Changing a nanobody against a bacterial helix-turn-helix protein

The target is a helix-turn-helix protein from Pseudomonadota, possibly one domain of a longer chain. Its site is a mostly helical surface with a greasy center and acidic side chains nearby. The binder is a 125-residue nanobody. All structures and outcomes here are computed predictions, and none has been tested in the laboratory.

Target sequence: MAHRMRLSPASLRRSLRAEGQSYQVIKDELRAAIARSLLRESSLTVAEIAVEVGFAEPSAFYRAFRSWTGMSPGDLRSSSGNMDG

Starting nanobody: QVQLVESGGGLVQAGGSLRLACIASGRTVSAYVMAWFRQAPGKEREFVAAIHWILDLTYYGESVKGRFTISRDNAKNTVYLQMNRLKPEDTAVYFCAAVSLLNVGPPTPEEARFWGQGTQVTVSS

Folding the sequences together gives this model.
């Protein structure tokens, strides 16, 4: 299982610059960062987010997102909203 | 999806400033990398500026660096292009565009998924 992606723009920029990682690994790290940000900071549905990060079907996105982050999209969105409550 | 409408173009003397706005509807600008392109008569559409809000990155074409600034206002669903120290060479139709958030770096026109109608900027000497 790949490590959780660091969400800091500076950390991601360093990864892209300094490492010889394959394009696919960097792309998946970017997709995870985008999905987390959209889940936390937008009103897009999970299905809409899945499309924006390159999935034709939401089920594939759910599996990929759990693989990348250890959480379901719904769990992340709920924990973000529930922290206020 | 998203509909994009530019405004703020017009005639301005060299050395002047203009602020373009791109108002989006149908979807949030947060779903995209937002970009500006321009096209002068007889020329190909040229990249001007882009903003990737998630990575906190902005990009500028070489000919506009230091003079133009892209910004966004998520609450108004709007992206701006502040254009300072305008030159006759900046005369063009300016287009707002929405590009995939998966795009890292300056987008090409072929990478734009949605386009505005364009707004004319004319800089007189």
């Amino acid at each position: 299982m790949a490590h959780r992606m660091r969400l800091s723009p500076a950390s991601l920029r360093r990864s892209l610059r300094a490492e010889g990682q394959s394009y696919q690994v960097i792309k998946d790290e970017l997709r995870a960062a985008i999905a987390r940000s959209l889940l936390r900071e937008s009103s897009l549905t999970v299905a809409e987010i899945a499309v924006e990060v390159g999935f034709a079907e939401p089920s594939a996105f759910y599996r990929a997102f759990r693989s990348w982050t250890g959480m379901s999209p719904g769990d992340l969105r709920s924990s973000s909203g529930n922290m206020d409550g | 999806q998203v509909q994009l409408v530019e405004s703020g173009g017009g005639l301005v003397q060299a050395g002047g400033s203009l602020r373009l706005a791109c108002i989006a509807s149908g979807r949030t600008v947060s779903a995209y990398v937002m970009a500006w392109f321009r096209q002068a008569p007889g020329k190909e559409r040229e990249f001007v500026a882009a903003i990737h809000w998630i990575l906190d990155l902005t990009y500028y074409g070489e000919s506009v660096k230091g003079r133009f600034t892209i910004s966004r206002d998520n609450a108004k669903n709007t992206v701006y292009l502040q254009m300072n120290r305008l030159k006759p060479e900046d005369t063009a139709v300016y287009f707002c565009a929405a590009v995939s958030l998966l795009n890292v770096g300056p987008p090409t026109p072929e990478e734009a998924r949605f386009w505005g109608q364009g707004t004319q900027v004319t800089v007189s000497s």

Residues are numbered sequentially along each chain, not by an antibody scheme. The site's nonpolar residues include Leu30, Ile34, Leu38 and Val53 on the target's helices and Leu44 in a loop, with the polar Ser37, Glu41 and Glu52 alongside. All three of the nanobody's binding loops, CDR1, CDR2 and CDR3, reach this surface. Each mutant is made from the best design so far and compared with it.

We begin with Ile54→Thr in CDR2, where the isoleucine rests against the target's Ile34 and Ser37. With this change, the target is predicted to be held more tightly. Threonine keeps those neighbors, adds the target's Leu38 and makes a hydrogen bond to Ser37 involving the backbone. The nanobody also shifts, bringing its His52 onto the target's Ile34 and taking its Arg27 off the target's Leu44. A smaller, more polar side chain may let the loop settle better beside the serine. This mutant becomes the best design so far.

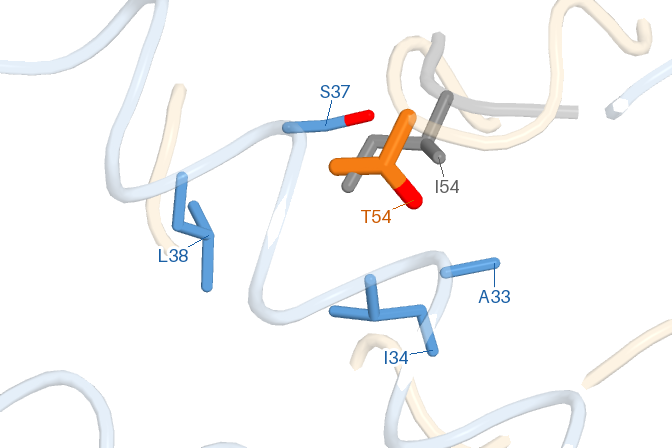
Ile54→Thr near the target's Ala33, Ile34, Ser37 and Leu38, with the old side chain gray, the new one orange and target residues blue. Throughout, dashed lines are the polar contacts of just the one model drawn; a bond that most other predictions lack is treated as absent in the text.

Arg27→Tyr changes a CDR1 arginine that lies against the target's Glu52 and forms a salt bridge with it. The computed outcome is strongly negative for binding. The mutant has no reliable placement on the target, so its contacts cannot be read. Tyrosine is large but uncharged, and losing the charge pair is the likely cost.

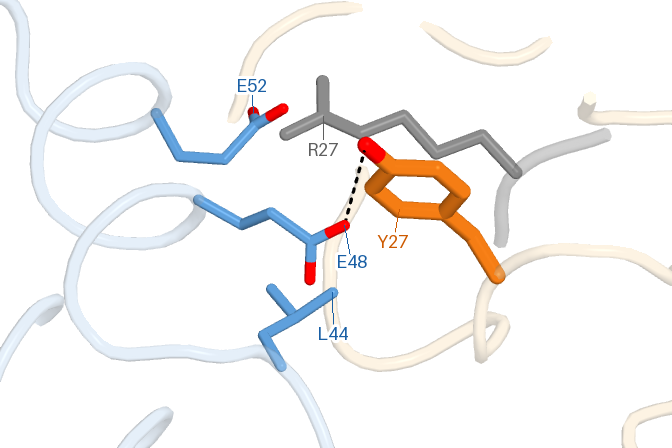
Arg27→Tyr with the target's Leu44, Glu48 and Glu52.

Arg113→Gln alters the CDR3 arginine that also forms a salt bridge with the target's Glu52. This mutant is expected to come out behind the best design so far. The glutamine finds no lasting partner, and the nanobody moves. A neutral amide probably cannot replace the attraction between opposite charges.

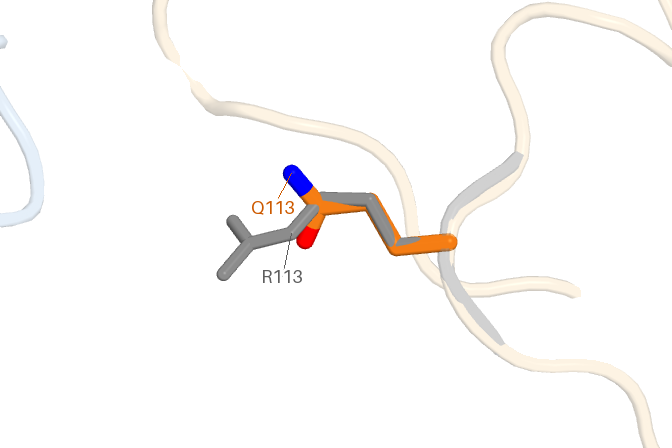
Arg113→Gln, with the old binder laid onto the new pose and no target residue near enough to draw.

Ala31→Val enlarges a CDR1 residue that touches the target's Leu44. The prediction reads as a large loss for binding, and no trustworthy complex emerges. Valine would suit a leucine neighbor chemically, so the likely trouble is too little room for its extra methyl groups.

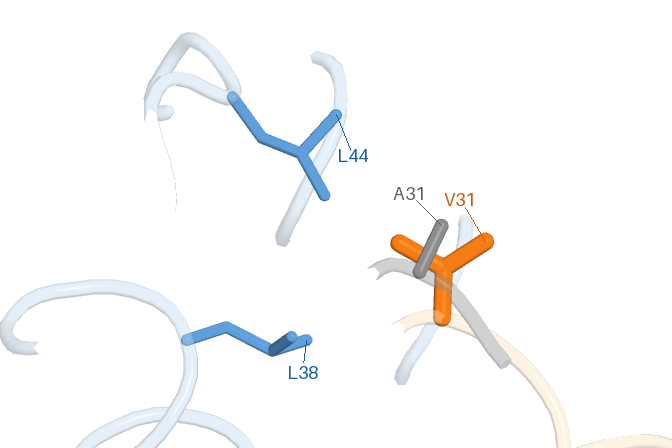
Ala31→Val beside the target's Leu38 and Leu44.

Leu55→Ser replaces a CDR2 leucine that sits on the target's Leu30. The calculations indicate that this strongly disfavors complex formation, and they leave the nanobody's position uncertain. Serine is short and polar, so it presumably cannot cover the greasy surface that leucine does.

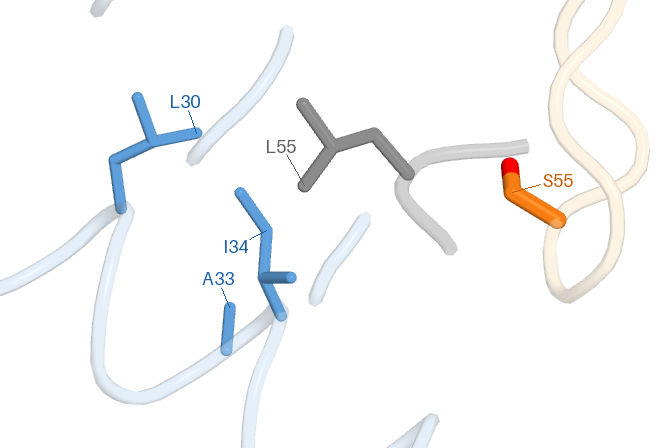
Leu55→Ser laid onto the earlier design's pose, with the target's Leu30, Ala33 and Ile34.

Leu101→Pro changes a CDR3 residue in contact with the target's Ile34 and Leu38. In the model, this mutant behaves as a badly compromised binder. Proline keeps Ile34 but loses Leu38. Elsewhere, the nanobody's Leu102, Val104 and Pro106 pick up the target's Gln24, Val25 and Ser22, respectively, while its Thr28, His52 and Trp53 lose the target's Leu44, Ile34 and Ser37. Proline's short, rigid ring may reshape the loop, and the new contacts evidently do not make up for the old.

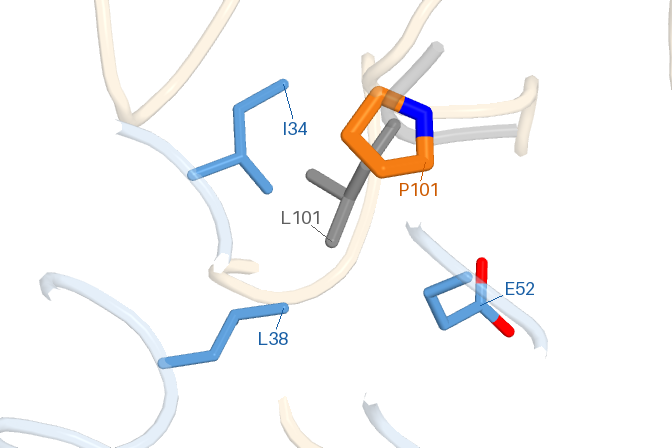
Leu101→Pro with the target's Ile34, Leu38 and Glu52.

Leu101→Ile replaces the same leucine, on the target's Ile34 and Leu38, with its isomer. With this change, the predicted grip on the target is tighter. Isoleucine keeps Ile34 and trades Leu38 for Glu52. It is just as large and greasy but branches closer to the backbone, which may fit the space better or steady the loop. The change is carried forward, so the best design so far now has Thr54 and Ile101.

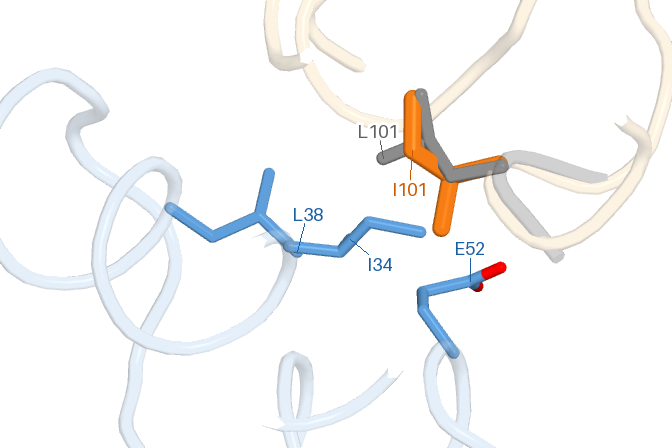
Leu101→Ile, with the old binder laid onto the new pose, near the target's Ile34, Leu38 and Glu52.

His52→Met swaps out the CDR2 histidine that leans on the target's Ile34. Against the best design so far, the computed effect on binding is sharply negative, with no dependable arrangement of the two proteins. Methionine is more hydrophobic, but that is apparently not enough. The histidine's flat ring or polar nitrogens may help support the loop.

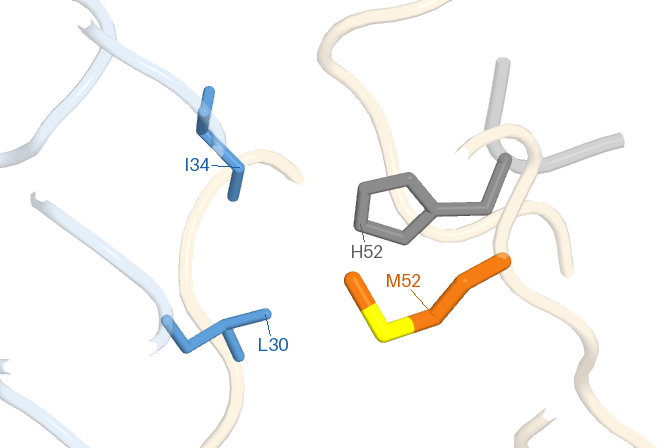
His52→Met beside the target's Leu30 and Ile34.

Ile101→Ser shortens the CDR3 side chain that now meets the target's Ile34 and Glu52. This mutant is expected to fall far behind the best design so far, and it cannot be placed with confidence. Together with the proline and isoleucine results, this suggests that position 101 needs a full-sized, branched nonpolar side chain.

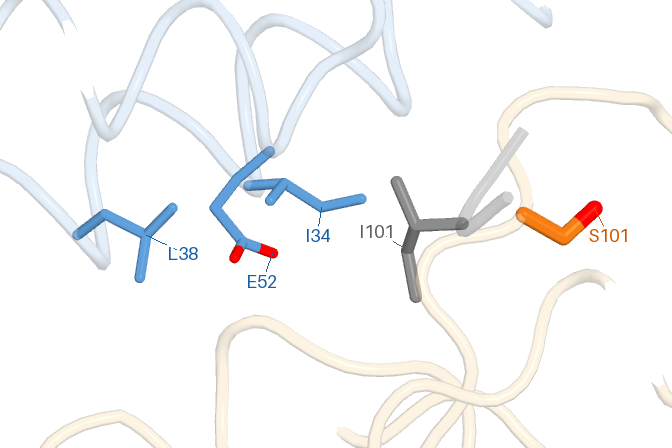
Ile101→Ser with the target's Ile34, Leu38 and Glu52.

Arg27→Asn puts a small amide in place of the CDR1 arginine paired with the target's Glu52. The prediction amounts to a heavy loss for binding, and the bound position is unresolved. Asparagine can donate hydrogen bonds, but it lacks arginine's reach and charge, which probably matter here.

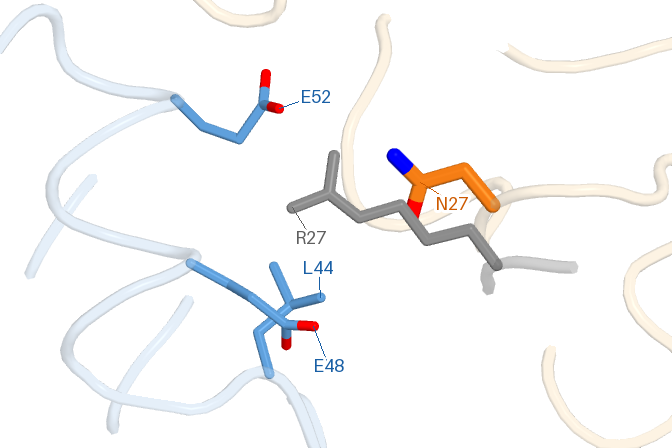
Arg27→Asn with the target's Leu44, Glu48 and Glu52.

Ser30→Ala removes a hydroxyl from a CDR1 residue that only grazes the target's Leu38 and Ser42. The calculations indicate that this is roughly neutral for complex formation. Alanine brushes the same residues just as lightly, so the hydroxyl seems to add little. The best design so far keeps its serine.

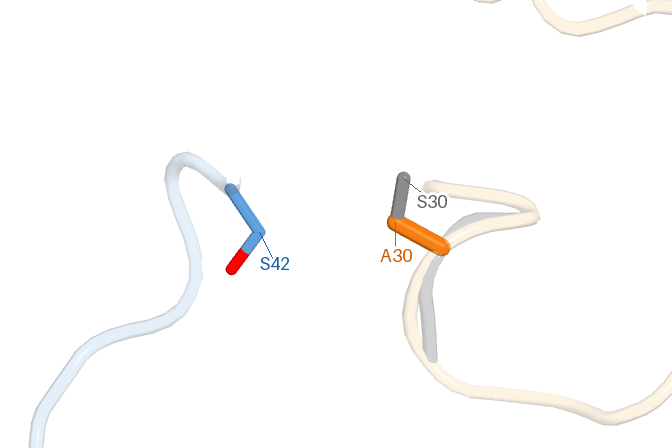
Ser30→Ala, with the old binder laid onto the new pose, near the target's Ser42.

Arg27→His gives a ring to the CDR1 position that bridges to the target's Glu52. The mutant is modelled as a much poorer binder, with no convincing placement. Histidine is shorter than arginine and mostly uncharged at neutral pH. Like tyrosine and asparagine, it probably cannot sustain the salt bridge.

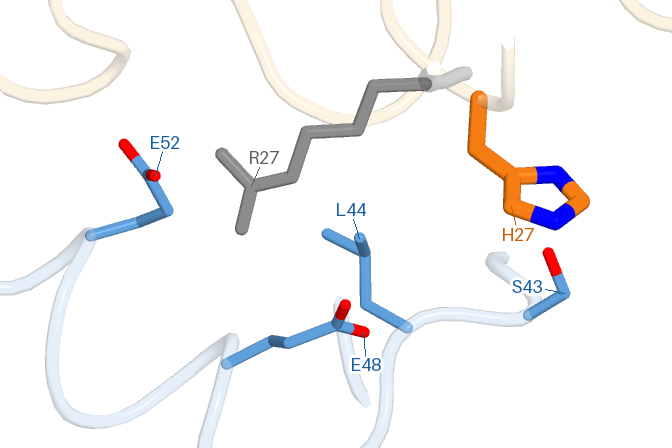
Arg27→His laid onto the earlier design's pose, with the target's Ser43, Leu44, Glu48 and Glu52.

Leu55→Asp changes the CDR2 leucine that, in the best design so far, covers both Leu30 and Ile34 of the target. With this change, the target is predicted to be held far more weakly, and no clear binding mode appears. Burying a carboxylate against hydrocarbon is costly. As with serine, the likely problem is the loss of a greasy contact.

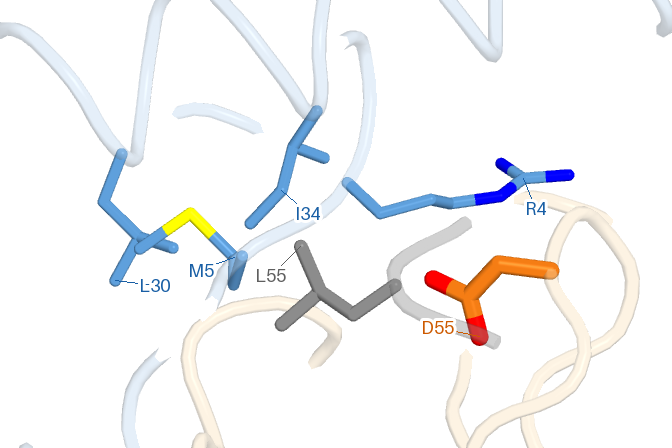
Leu55→Asp laid onto the earlier design's pose, with the target's Arg4, Met5, Leu30 and Ile34.

Tyr59→Asp replaces a CDR2 tyrosine that has no persistent contact with the target. The computed outcome is strongly unfavorable for binding, and the complex is too uncertain to interpret. The contacts do not explain this, though the ring may support the nanobody's own structure.

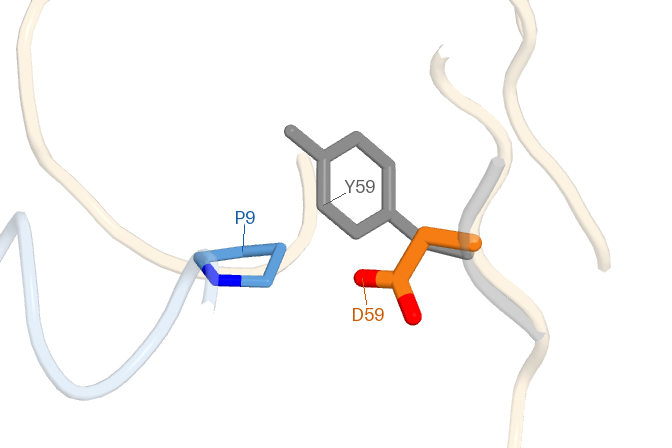
Tyr59→Asp laid onto the earlier design's pose, with the target's Pro9.

Ala31→Glu brings a charge to the CDR1 alanine that touches the target's Leu44. This mutant is expected to trail the best design so far by a wide margin, and its position on the target is unsettled. Glutamate and valine differ in chemistry but are both larger than alanine, so crowding could explain both results. A negative charge beside a leucine may add to the cost.

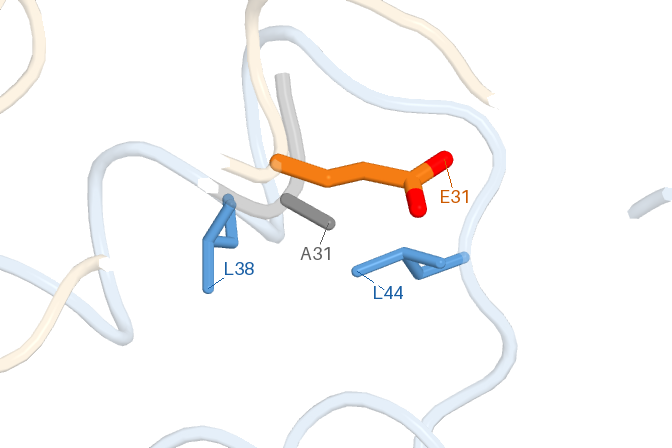
Ala31→Glu beside the target's Leu38 and Leu44.

Pro106→Asp changes a CDR3 proline that makes no steady contact with the target. The prediction points to a major loss for binding. The aspartate finds no regular partner either, yet the nanobody shifts. Direct contacts offer no explanation, but proline may hold CDR3 in a useful shape.

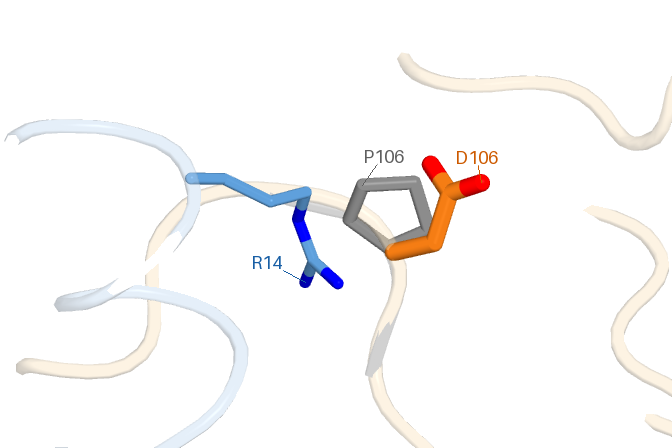
Pro106→Asp, with the old binder laid onto the new pose, near the target's Arg14.

The best design overall is Ile54→Thr/Leu101→Ile. It is predicted to bind far better than the starting nanobody, although its modelled interface is only moderately certain. Thr54 still lies against the target's Ile34, Ser37 and Leu38, but the hydrogen bond seen earlier is not evident in this complex.

Final nanobody: QVQLVESGGGLVQAGGSLRLACIASGRTVSAYVMAWFRQAPGKEREFVAAIHWTLDLTYYGESVKGRFTISRDNAKNTVYLQMNRLKPEDTAVYFCAAVSILNVGPPTPEEARFWGQGTQVTVSS

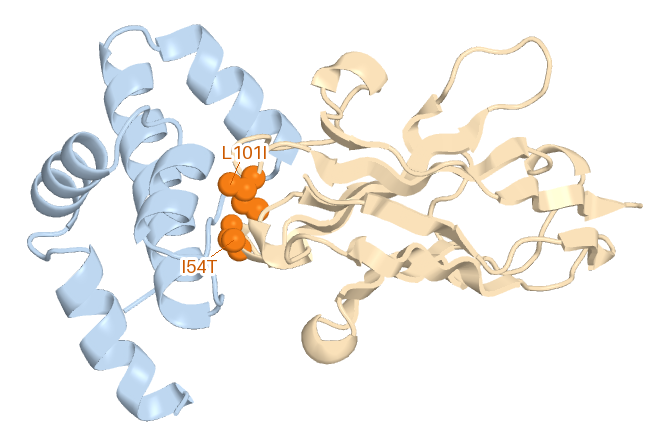
The whole final complex, with the target pale blue, the binder pale orange and the side chains that differ from the start as orange spheres.

For this target, the predictions favor a close-fitting, largely nonpolar cover over its Leu30, Ile34 and Leu38. On the nanobody, that means leucine at 55 and isoleucine at 101, with histidine kept at 52 and the smaller, partly polar threonine at 54 beside the target's Ser37. The nanobody's Thr28, Trp53, Leu102 and Val104 also contribute contacts, but they were never changed, so their preferences are unknown.

The predictions also favor long, positive side chains facing the target's Glu52, with Arg27 appearing more sensitive to replacement than Arg113. Position 31 is best kept small against the target's Leu44, while position 30 accepts serine or alanine. The changes they argue against are neutral residues in place of either arginine, added bulk at 31, methionine at 52, short polar or acidic residues at 55, serine or proline at 101, and aspartate in place of Tyr59 or Pro106, even though neither of those two residues steadily touches the target.